# Side-chain replacements in a minibinder against a DUF86 protein

The target was a DUF86 domain-containing protein from Flavobacteriales.

Target sequence: MKHNLGNLERINHILDAIEKIEIITENISMETFNSNMEKYLSVERLLEIIGEAANHISEEVLYDEDNSTPWKLIIGLRNILSHEYFRVDSKTIYQLATKDIVPLKKEILRIKNKLENN

Starting binder sequence: GYSYEEAKEAADSFLGIYRDFAPAAVSEELLRDQERHIRSPLLSPSQKERVADQIAQLRVIIAEQKAREAAQ

The predicted pose of the binder on its target:
Amino acid sequence: MKHNLGNLERINHILDAIEKIEIITENISMETFNSNMEKYLSVERLLEIIGEAANHISEEVLYDEDNSTPWKLIIGLRNILSHEYFRVDSKTIYQLATKDIVPLKKEILRIKNKLENN
Amino acid sequence: GYSYEEAKEAADSFLGIYRDFAPAAVSEELLRDQERHIRSPLLSPSQKERVADQIAQLRVIIAEQKAREAAQ
Repeated sequence: MKHNLGNLERINHILDAIEKIEIITENISMETFNSNMEKYLSVERLLEIIGEAANHISEEVLYDEDNSTPWKLIIGLRNILSHEYFRVDSKTIYQLATKDIVPLKKEILRIKNKLENN
Repeated sequence: GYSYEEAKEAADSFLGIYRDFAPAAVSEELLRDQERHIRSPLLSPSQKERVADQIAQLRVIIAEQKAREAAQ
């Protein structure tokens, strides 16, 4: 288990991982991404890191507003991505990385701003 | 934060990943966690309704996953 990092440190880990995903997927087609194992495995690991970091943020911080961010689903995704039972295909990883990450980044930035301005 | 549409789309996307790639046992662990989560005093009434919808969808997903696994 990671040591007790503050909520802000875990938020910064998530943001850092999102920004790395953005760099990896910048101007890349789904076809090119699917053919580049280094890219999709790297994105897969970064998504796991997001779930691991989110799992260590207090619920008071994650659920501080009436929004429907599906944190438990996001956190639980790491259990699918890290296990060998089934492999999530690279097309699905691309869609997570290029579509689903967008509103997550917005929410992480909102939380970060709130924590920094308290 | 997430707009209503963004949150709905995200939840549907993540639930789809469970449906398509998770074994039933992993989905059942999430269901148990969600059933504990819905009881949290930190959730607003509208957040509880969203979690209830996710629970309902997970039950359908798990039934589908078990049927698929039994057909193996």

All structures and binding outcomes described here were predicted by computation, and none came from an assay.

## Tyr18 to Phe

The binder mutant with Tyr18 changed to Phe was predicted to perform better than the starting design. In helix 1, the tyrosine had hydrogen-bonded to the target backbone at Leu73, Gly76 and Leu77 and rested against Gly76 and Ile80. Phenylalanine gave up those bonds and packed against Gly76, Leu77 and Ile80, suggesting that this largely nonpolar patch suited a ring with no hydroxyl to bury. The mutant became the working design.

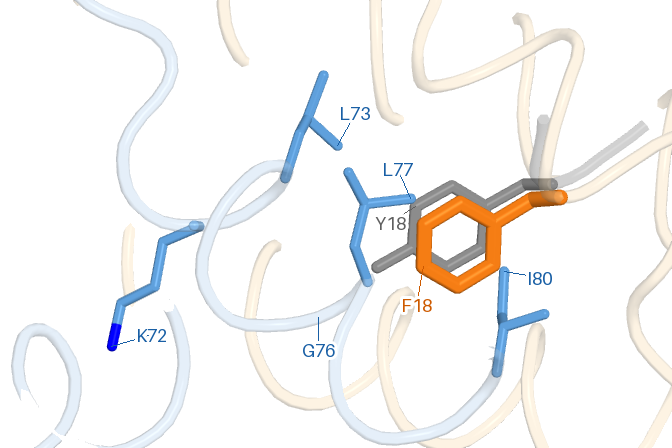
Tyr18 to Phe, with the old side chain gray, the new one orange, and target Lys72, Leu73, Gly76, Leu77 and Ile80 blue. These views use one predicted model apiece and draw its polar contacts as dashes; a bond that most other predictions lack is treated as absent in the text.

## Phe14 to Leu

Changing Phe14 to Leu produced tighter predicted binding than the working design. The helix 1 phenylalanine had spread across target Pro70, Leu73, Ile74, Leu77, Leu96 and Asp100, whereas leucine met only Leu73 and Ile74. Binder Ala10 and Ala11 now reached target Pro70, so the smaller side chain may have let the helix settle closer. The replacement was kept.

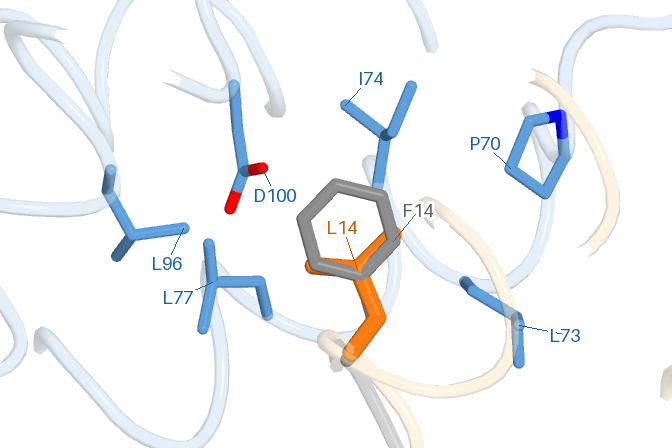
Phe14 to Leu, with target Pro70, Leu73, Ile74, Leu77, Leu96 and Asp100.

## Gln34 to Leu

With Gln34 changed to Leu, the binder was expected to outbind the working design. Both side chains lay against target Lys72 from helix 2, so that contact alone did not explain the gain. Leucine may have better matched the hydrocarbon stem of the lysine, and binder His37 also recovered a hydrogen bond to target Tyr63. Leu34 joined Phe18 and Leu14 in the working design.

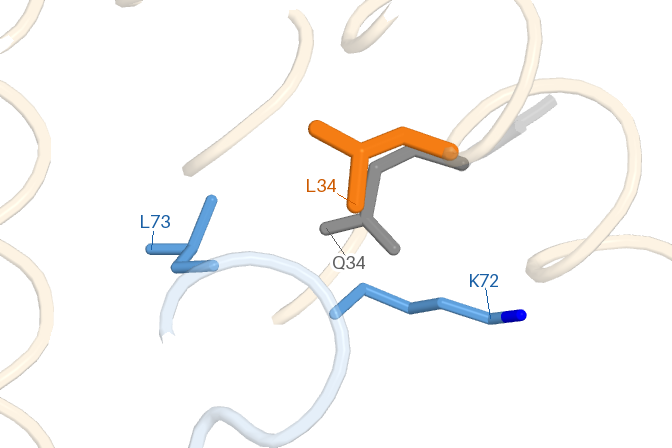
Gln34 to Leu, beside target Lys72 and Leu73.

## Leu14 to Tyr and Ala22 to Ile

For the mutant combining Leu14 to Tyr with Ala22 to Ile, predicted binding deteriorated sharply. Tyr14 added target Leu96 to the leucine's partners, and Ile22, in the loop after helix 1, reached target Phe86 as well as Ile80. However, binder Ile17 lost target Leu96, and binder Phe18 lost target Gly76. The added bulk may have displaced these neighbours, although neither replacement could be blamed individually. Both were discarded.

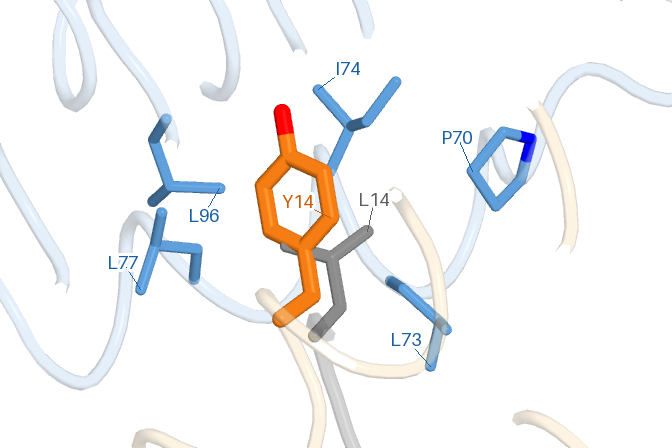
Leu14 to Tyr, with target Pro70, Leu73, Ile74, Leu77 and Leu96.

## Arg50 to Leu

The Arg50 to Leu mutant was predicted to perform on par with the working design. In helix 3, arginine had formed a salt bridge with target Asp66 and leaned on Ser68, while leucine only grazed Ser68. The salt bridge apparently contributed little net benefit, as is common for charge pairs near solvent. Arg50 was retained.

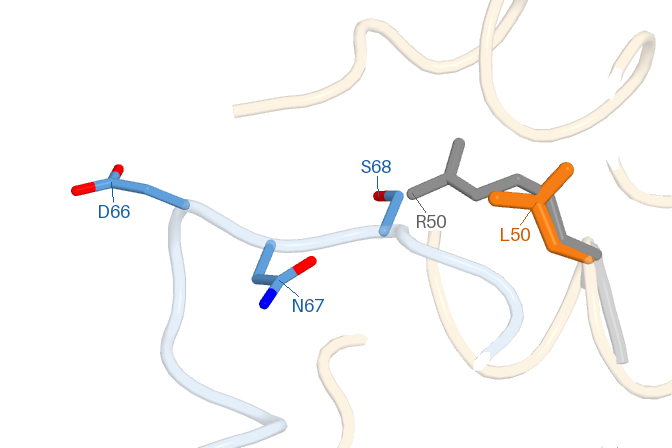
Arg50 to Leu, near target Asp66, Asn67 and Ser68.

## Leu30 to Arg

Changing Leu30 to Arg produced far looser predicted binding. The helix 2 leucine had covered target Leu73, but the mutant could not be placed reliably on the target, so its contacts could not be assessed. A long, charged side chain was plausibly a poor partner for this hydrophobic spot. The replacement was rejected.

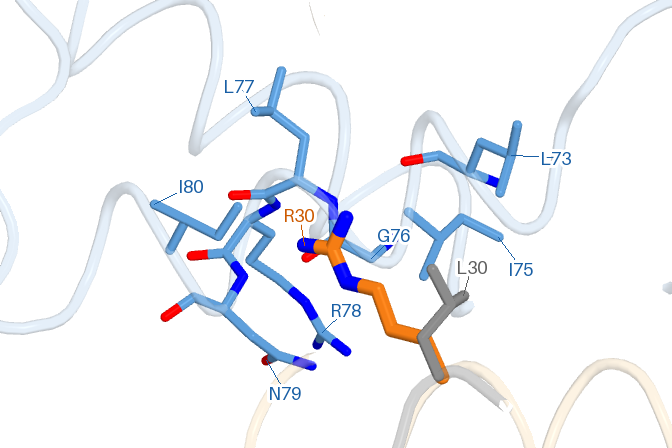
Leu30 to Arg, overlaid on the working design's pose, with target Leu73 and Ile75 through Ile80.

## Phe21 to Ser

With Phe21 changed to Ser, the binder was expected to track the working design closely. At the end of helix 1, the ring had lain across target Val88, Asp89 and Thr92. Serine kept Val88 and hydrogen-bonded to the backbone of target Arg87, which may have offset the lost packing. The working design kept Phe21.

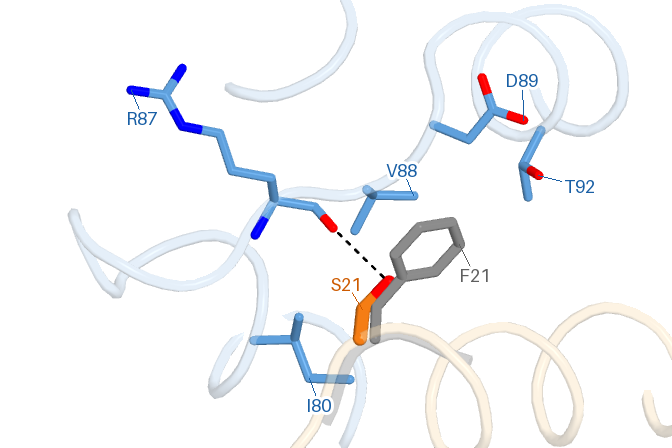
Phe21 to Ser, with target Ile80, Arg87, Val88, Asp89 and Thr92.

## Gly1 to Ala and Asp33 to Glu

For the mutant pairing Gly1 to Ala with Asp33 to Glu, computed binding was essentially unchanged. The terminal residue lost its backbone hydrogen bond to target Lys106 and only brushed Asp66, Glu107 and Arg110. In helix 2, Glu33 made marginal contact with target Lys72, where aspartate had formed a salt bridge. Neither polar link appeared essential, and neither replacement was kept.

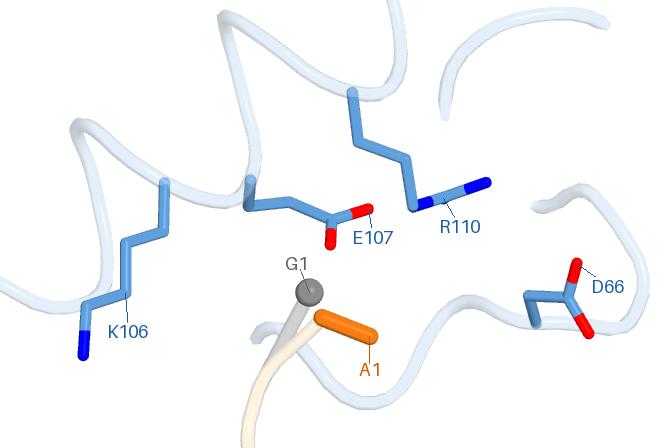
Gly1 to Ala, near target Asp66, Lys106, Glu107 and Arg110.

## Leu30 to His and Leu34 to Phe

The mutant carrying Leu30 to His and Leu34 to Phe was predicted to perform far worse than the working design. His30 left target Leu73 for Gly76 and Asn79, hydrogen-bonding to the latter, while Phe34 touched target Leu73 in addition to Lys72. Binder Phe18 also exchanged target Leu77 for Leu73. Like the arginine mutant, this was consistent with a need for a nonpolar residue at position 30, although the larger Phe34 could have contributed. Both leucines were retained.

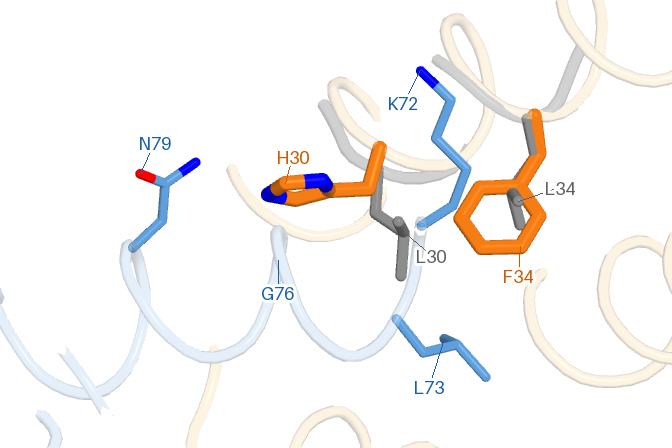
Leu30 to His and Leu34 to Phe, with target Lys72, Leu73, Gly76 and Asn79.

## Phe21 to Asp

Changing Phe21 to Asp produced looser predicted binding. Aspartate stayed against target Val88 but lost the ring's contacts with Asp89 and Thr92. Because serine had been tolerated here, removal of the ring was an insufficient explanation. More likely, a negative charge was unfavourable near target Asp89, and aspartate also lacked serine's bond to the target backbone. The replacement was dropped.

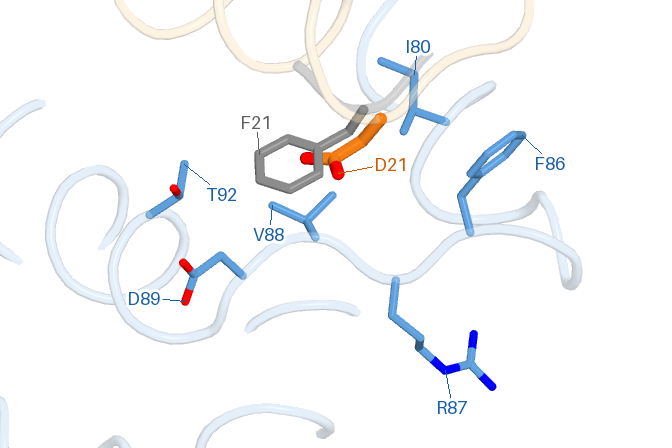
Phe21 to Asp, with target Ile80, Phe86 through Asp89, and Thr92.

## Tyr2 to Phe

With Tyr2 changed to Phe, the binder was expected to match the working design. Near the binder's amino terminus, tyrosine had nestled among target Thr69, Pro70, Pro103, Leu104 and Glu107. Phenylalanine preserved the contacts with Thr69, Pro103 and Leu104, suggesting that the hydroxyl was dispensable. Tyr2 stayed in place.

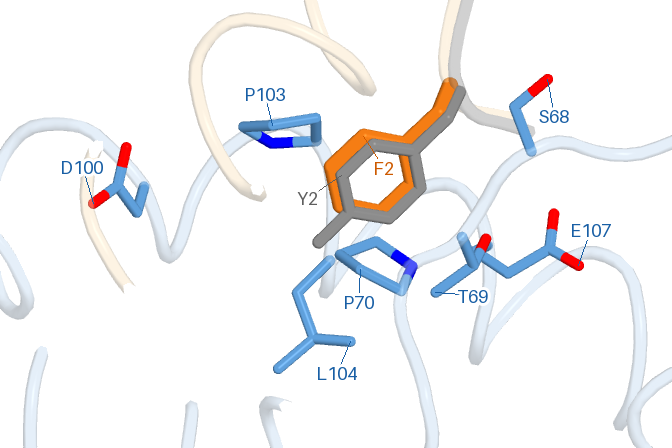
Tyr2 to Phe, among target residues including Thr69, Pro70, Pro103, Leu104 and Glu107.

## Gln47 to His

For the Gln47 to His mutant, modelled binding stayed about the same. The helix 3 glutamine had hydrogen-bonded to the backbone of target Glu65 and Asn67 and touched Asp66. Histidine kept the Asn67 bond and packed against target Tyr63 and Ser68, while binder His37 and Arg50 lost their polar links to target Tyr63 and Asp66, respectively. Gains and losses may have cancelled, and Gln47 was retained.

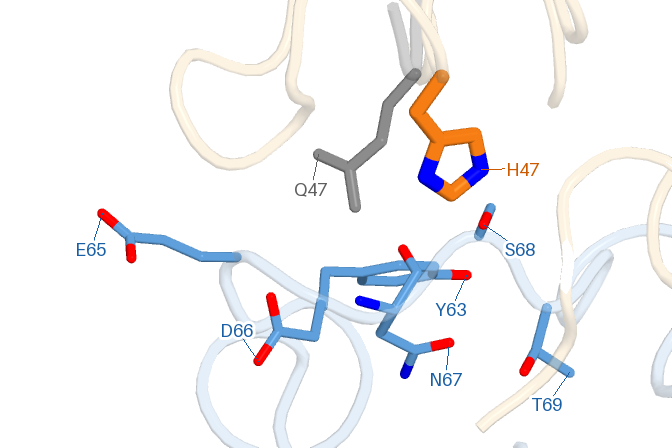
Gln47 to His, with target Tyr63 and Glu65 through Thr69.

## Ser46 to Lys

Changing Ser46 to Lys produced equivalent predicted binding. Serine had hydrogen-bonded to target Asp66 from helix 3, whereas lysine found no lasting partner, and binder Arg50 lost its salt bridge to the same aspartate. Adding a positive charge near this acidic loop thus brought no evident benefit. The replacement was not carried forward.

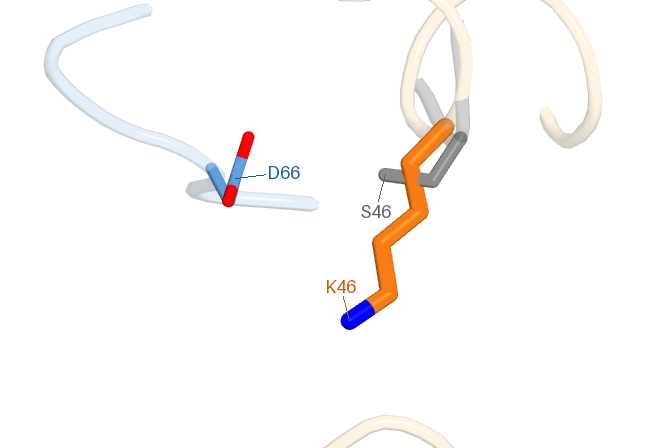
Ser46 to Lys, near target Asp66.

## Phe18 to Ala

With Phe18 changed to Ala, the binder was expected to underperform the working design. The ring had covered target Gly76, Leu77 and Ile80, but the methyl group scarcely reached Ile80. Binder Val26 gained a contact with that isoleucine, apparently without compensating for the uncovered surface. Phe18 was retained.

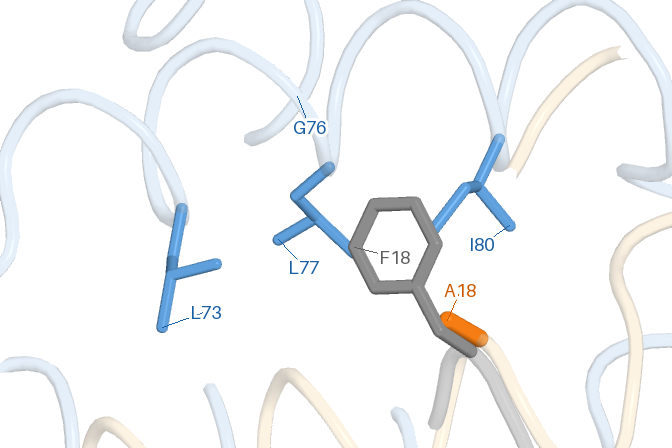
Phe18 to Ala, with target Leu73, Gly76, Leu77 and Ile80.

## Tyr4 to Asp

For the Tyr4 to Asp mutant, predicted binding held roughly level. Tyrosine, early in helix 1, had made no consistent contact with the target. Aspartate hydrogen-bonded to target Ser68, as did binder Arg50 in this mutant, but these bonds may simply have replaced ones to water. The working design was unchanged.

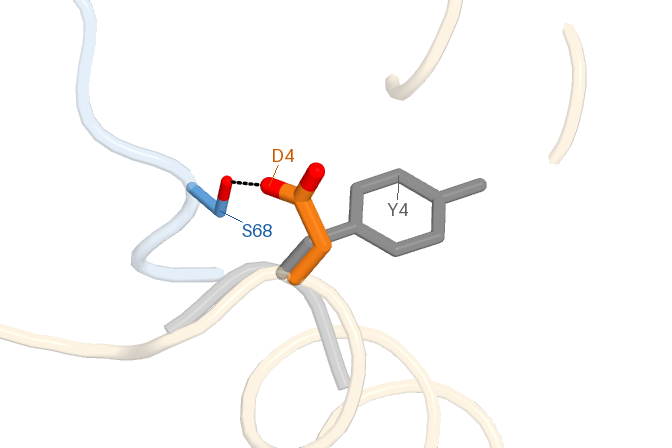
Tyr4 to Asp, beside target Ser68.

## Phe18 to Val

The Phe18 to Val mutant was predicted to perform worse than the working design. Valine held on to target Ile80 but lost Gly76 and Leu77. Together with the alanine result, this implied that nonpolar character alone was insufficient: the side chain probably also needed the reach to cover the flat surface that a glycine leaves on a helix. Phe18 was again kept.

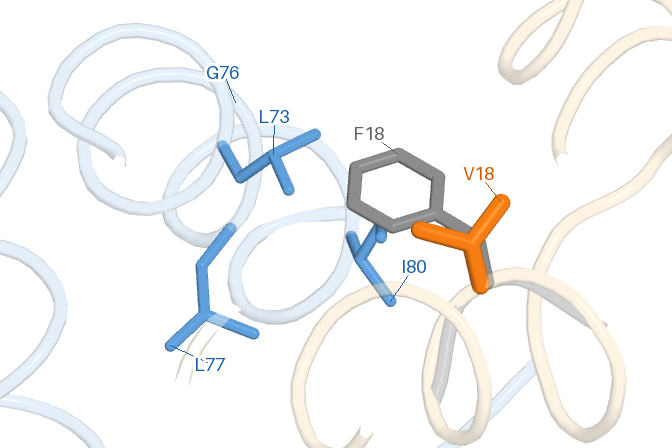
Phe18 to Val, with target Leu73, Gly76, Leu77 and Ile80.

## Ser13 to Phe

Changing Ser13 to Phe produced computed binding comparable to that of the working design. This helix 1 position traded a hydrogen bond to target Asp100 for packing against Thr92, Gln95, Leu96 and Asp100. The broader contact may have been offset by the cost of covering mostly polar groups with a nonpolar ring. Ser13 remained.

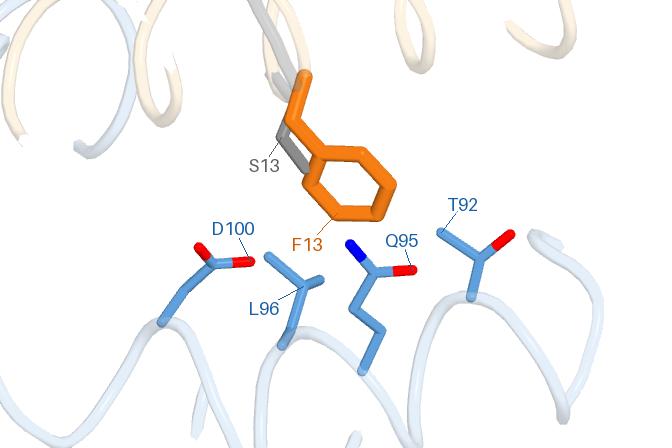
Ser13 to Phe, with target Thr92, Gln95, Leu96 and Asp100.

## Ala7 to Gly and Arg50 to His

With both Ala7 to Gly and Arg50 to His, the binder was expected to outbind the working design. In helix 1, Ala7 had pressed against target Ser68, whereas glycine only skimmed Ser68 and Pro70. His50 gave up the salt bridge to target Asp66 and hydrogen-bonded to Ser68 while still packing against it.

Binder Tyr2 also gained packing and a backbone-to-backbone hydrogen bond with target Ser68, and the backbone bond of binder Gly1 moved from target Lys106 to Glu107. The smaller residues may have allowed a closer fit around Ser68, but neither replacement was examined alone. Both entered the working design.

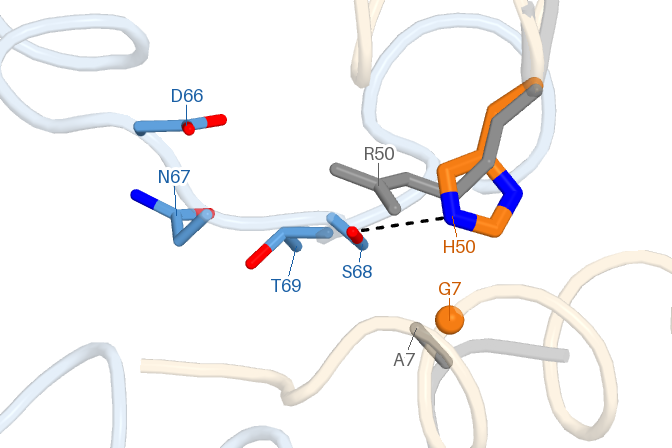
Ala7 to Gly and Arg50 to His, with target Asp66 through Thr69.

## Ser44 to Asn

For the Ser44 to Asn mutant, predicted binding remained much the same. In the loop before helix 3, serine had touched and hydrogen-bonded to target Asp66, while asparagine made only glancing contact with Glu65. A link to Asp66 again seemed expendable, and Ser44 was retained.

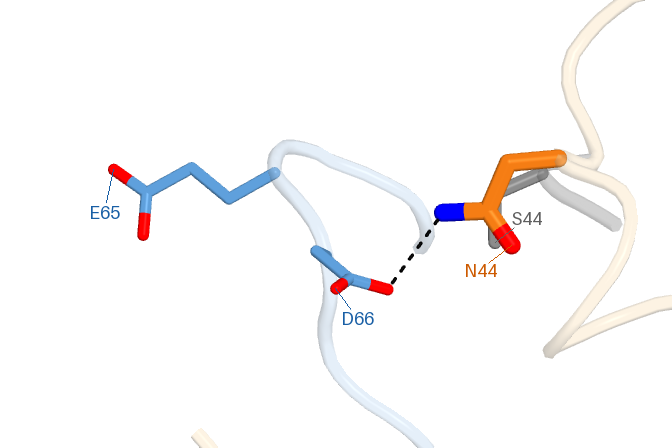
Ser44 to Asn, near target Glu65 and Asp66.

## The final design

The best design overall carried Tyr18 to Phe, Phe14 to Leu, Gln34 to Leu, Ala7 to Gly and Arg50 to His. Its predicted binding was far better than that of the starting design, and its interface was modelled with confidence.

Final binder sequence: GYSYEEGKEAADSLLGIFRDFAPAAVSEELLRDLERHIRSPLLSPSQKEHVADQIAQLRVIIAEQKAREAAQ

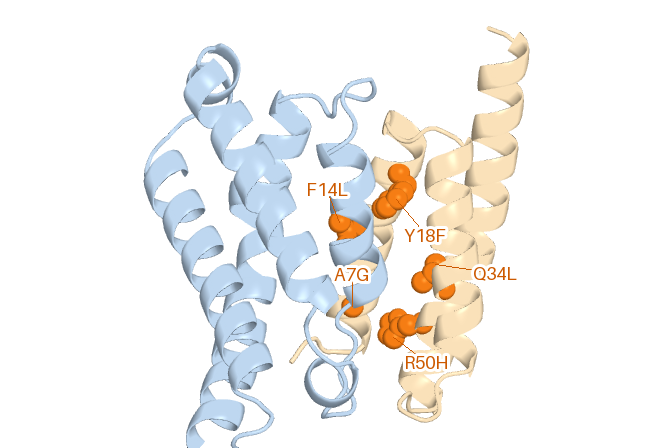
The final complex, with the target pale blue, the binder pale orange, and side chains that differ from the start as orange spheres.

## What the predictions favoured against this target

The predictions favoured well-fitted nonpolar side chains along the target helix from Lys72 to Ile80, where binder positions 14, 18, 30 and 34 appeared to carry the interface. Position 18 did best with phenylalanine over target Gly76, Leu77 and Ile80. Leucine was preferred at position 14 against target Leu73 and Ile74, at position 30 against Leu73, and at position 34 against Lys72. Around target Ser68, binder Gly7 and His50 were favoured as a pair.

The choices to avoid were a small side chain or an added hydroxyl at binder position 18, arginine at position 30, and aspartate at position 21, where phenylalanine and serine both served. The bulkier pairs Tyr14 with Ile22 and His30 with Phe34 were strongly disfavoured. The single replacements tried at binder positions 2, 4, 13, 44, 46, 47 and 50 made little difference, so predicted binding appeared to depend more on the fit of the hydrophobic centre than on any one peripheral hydrogen bond or salt bridge.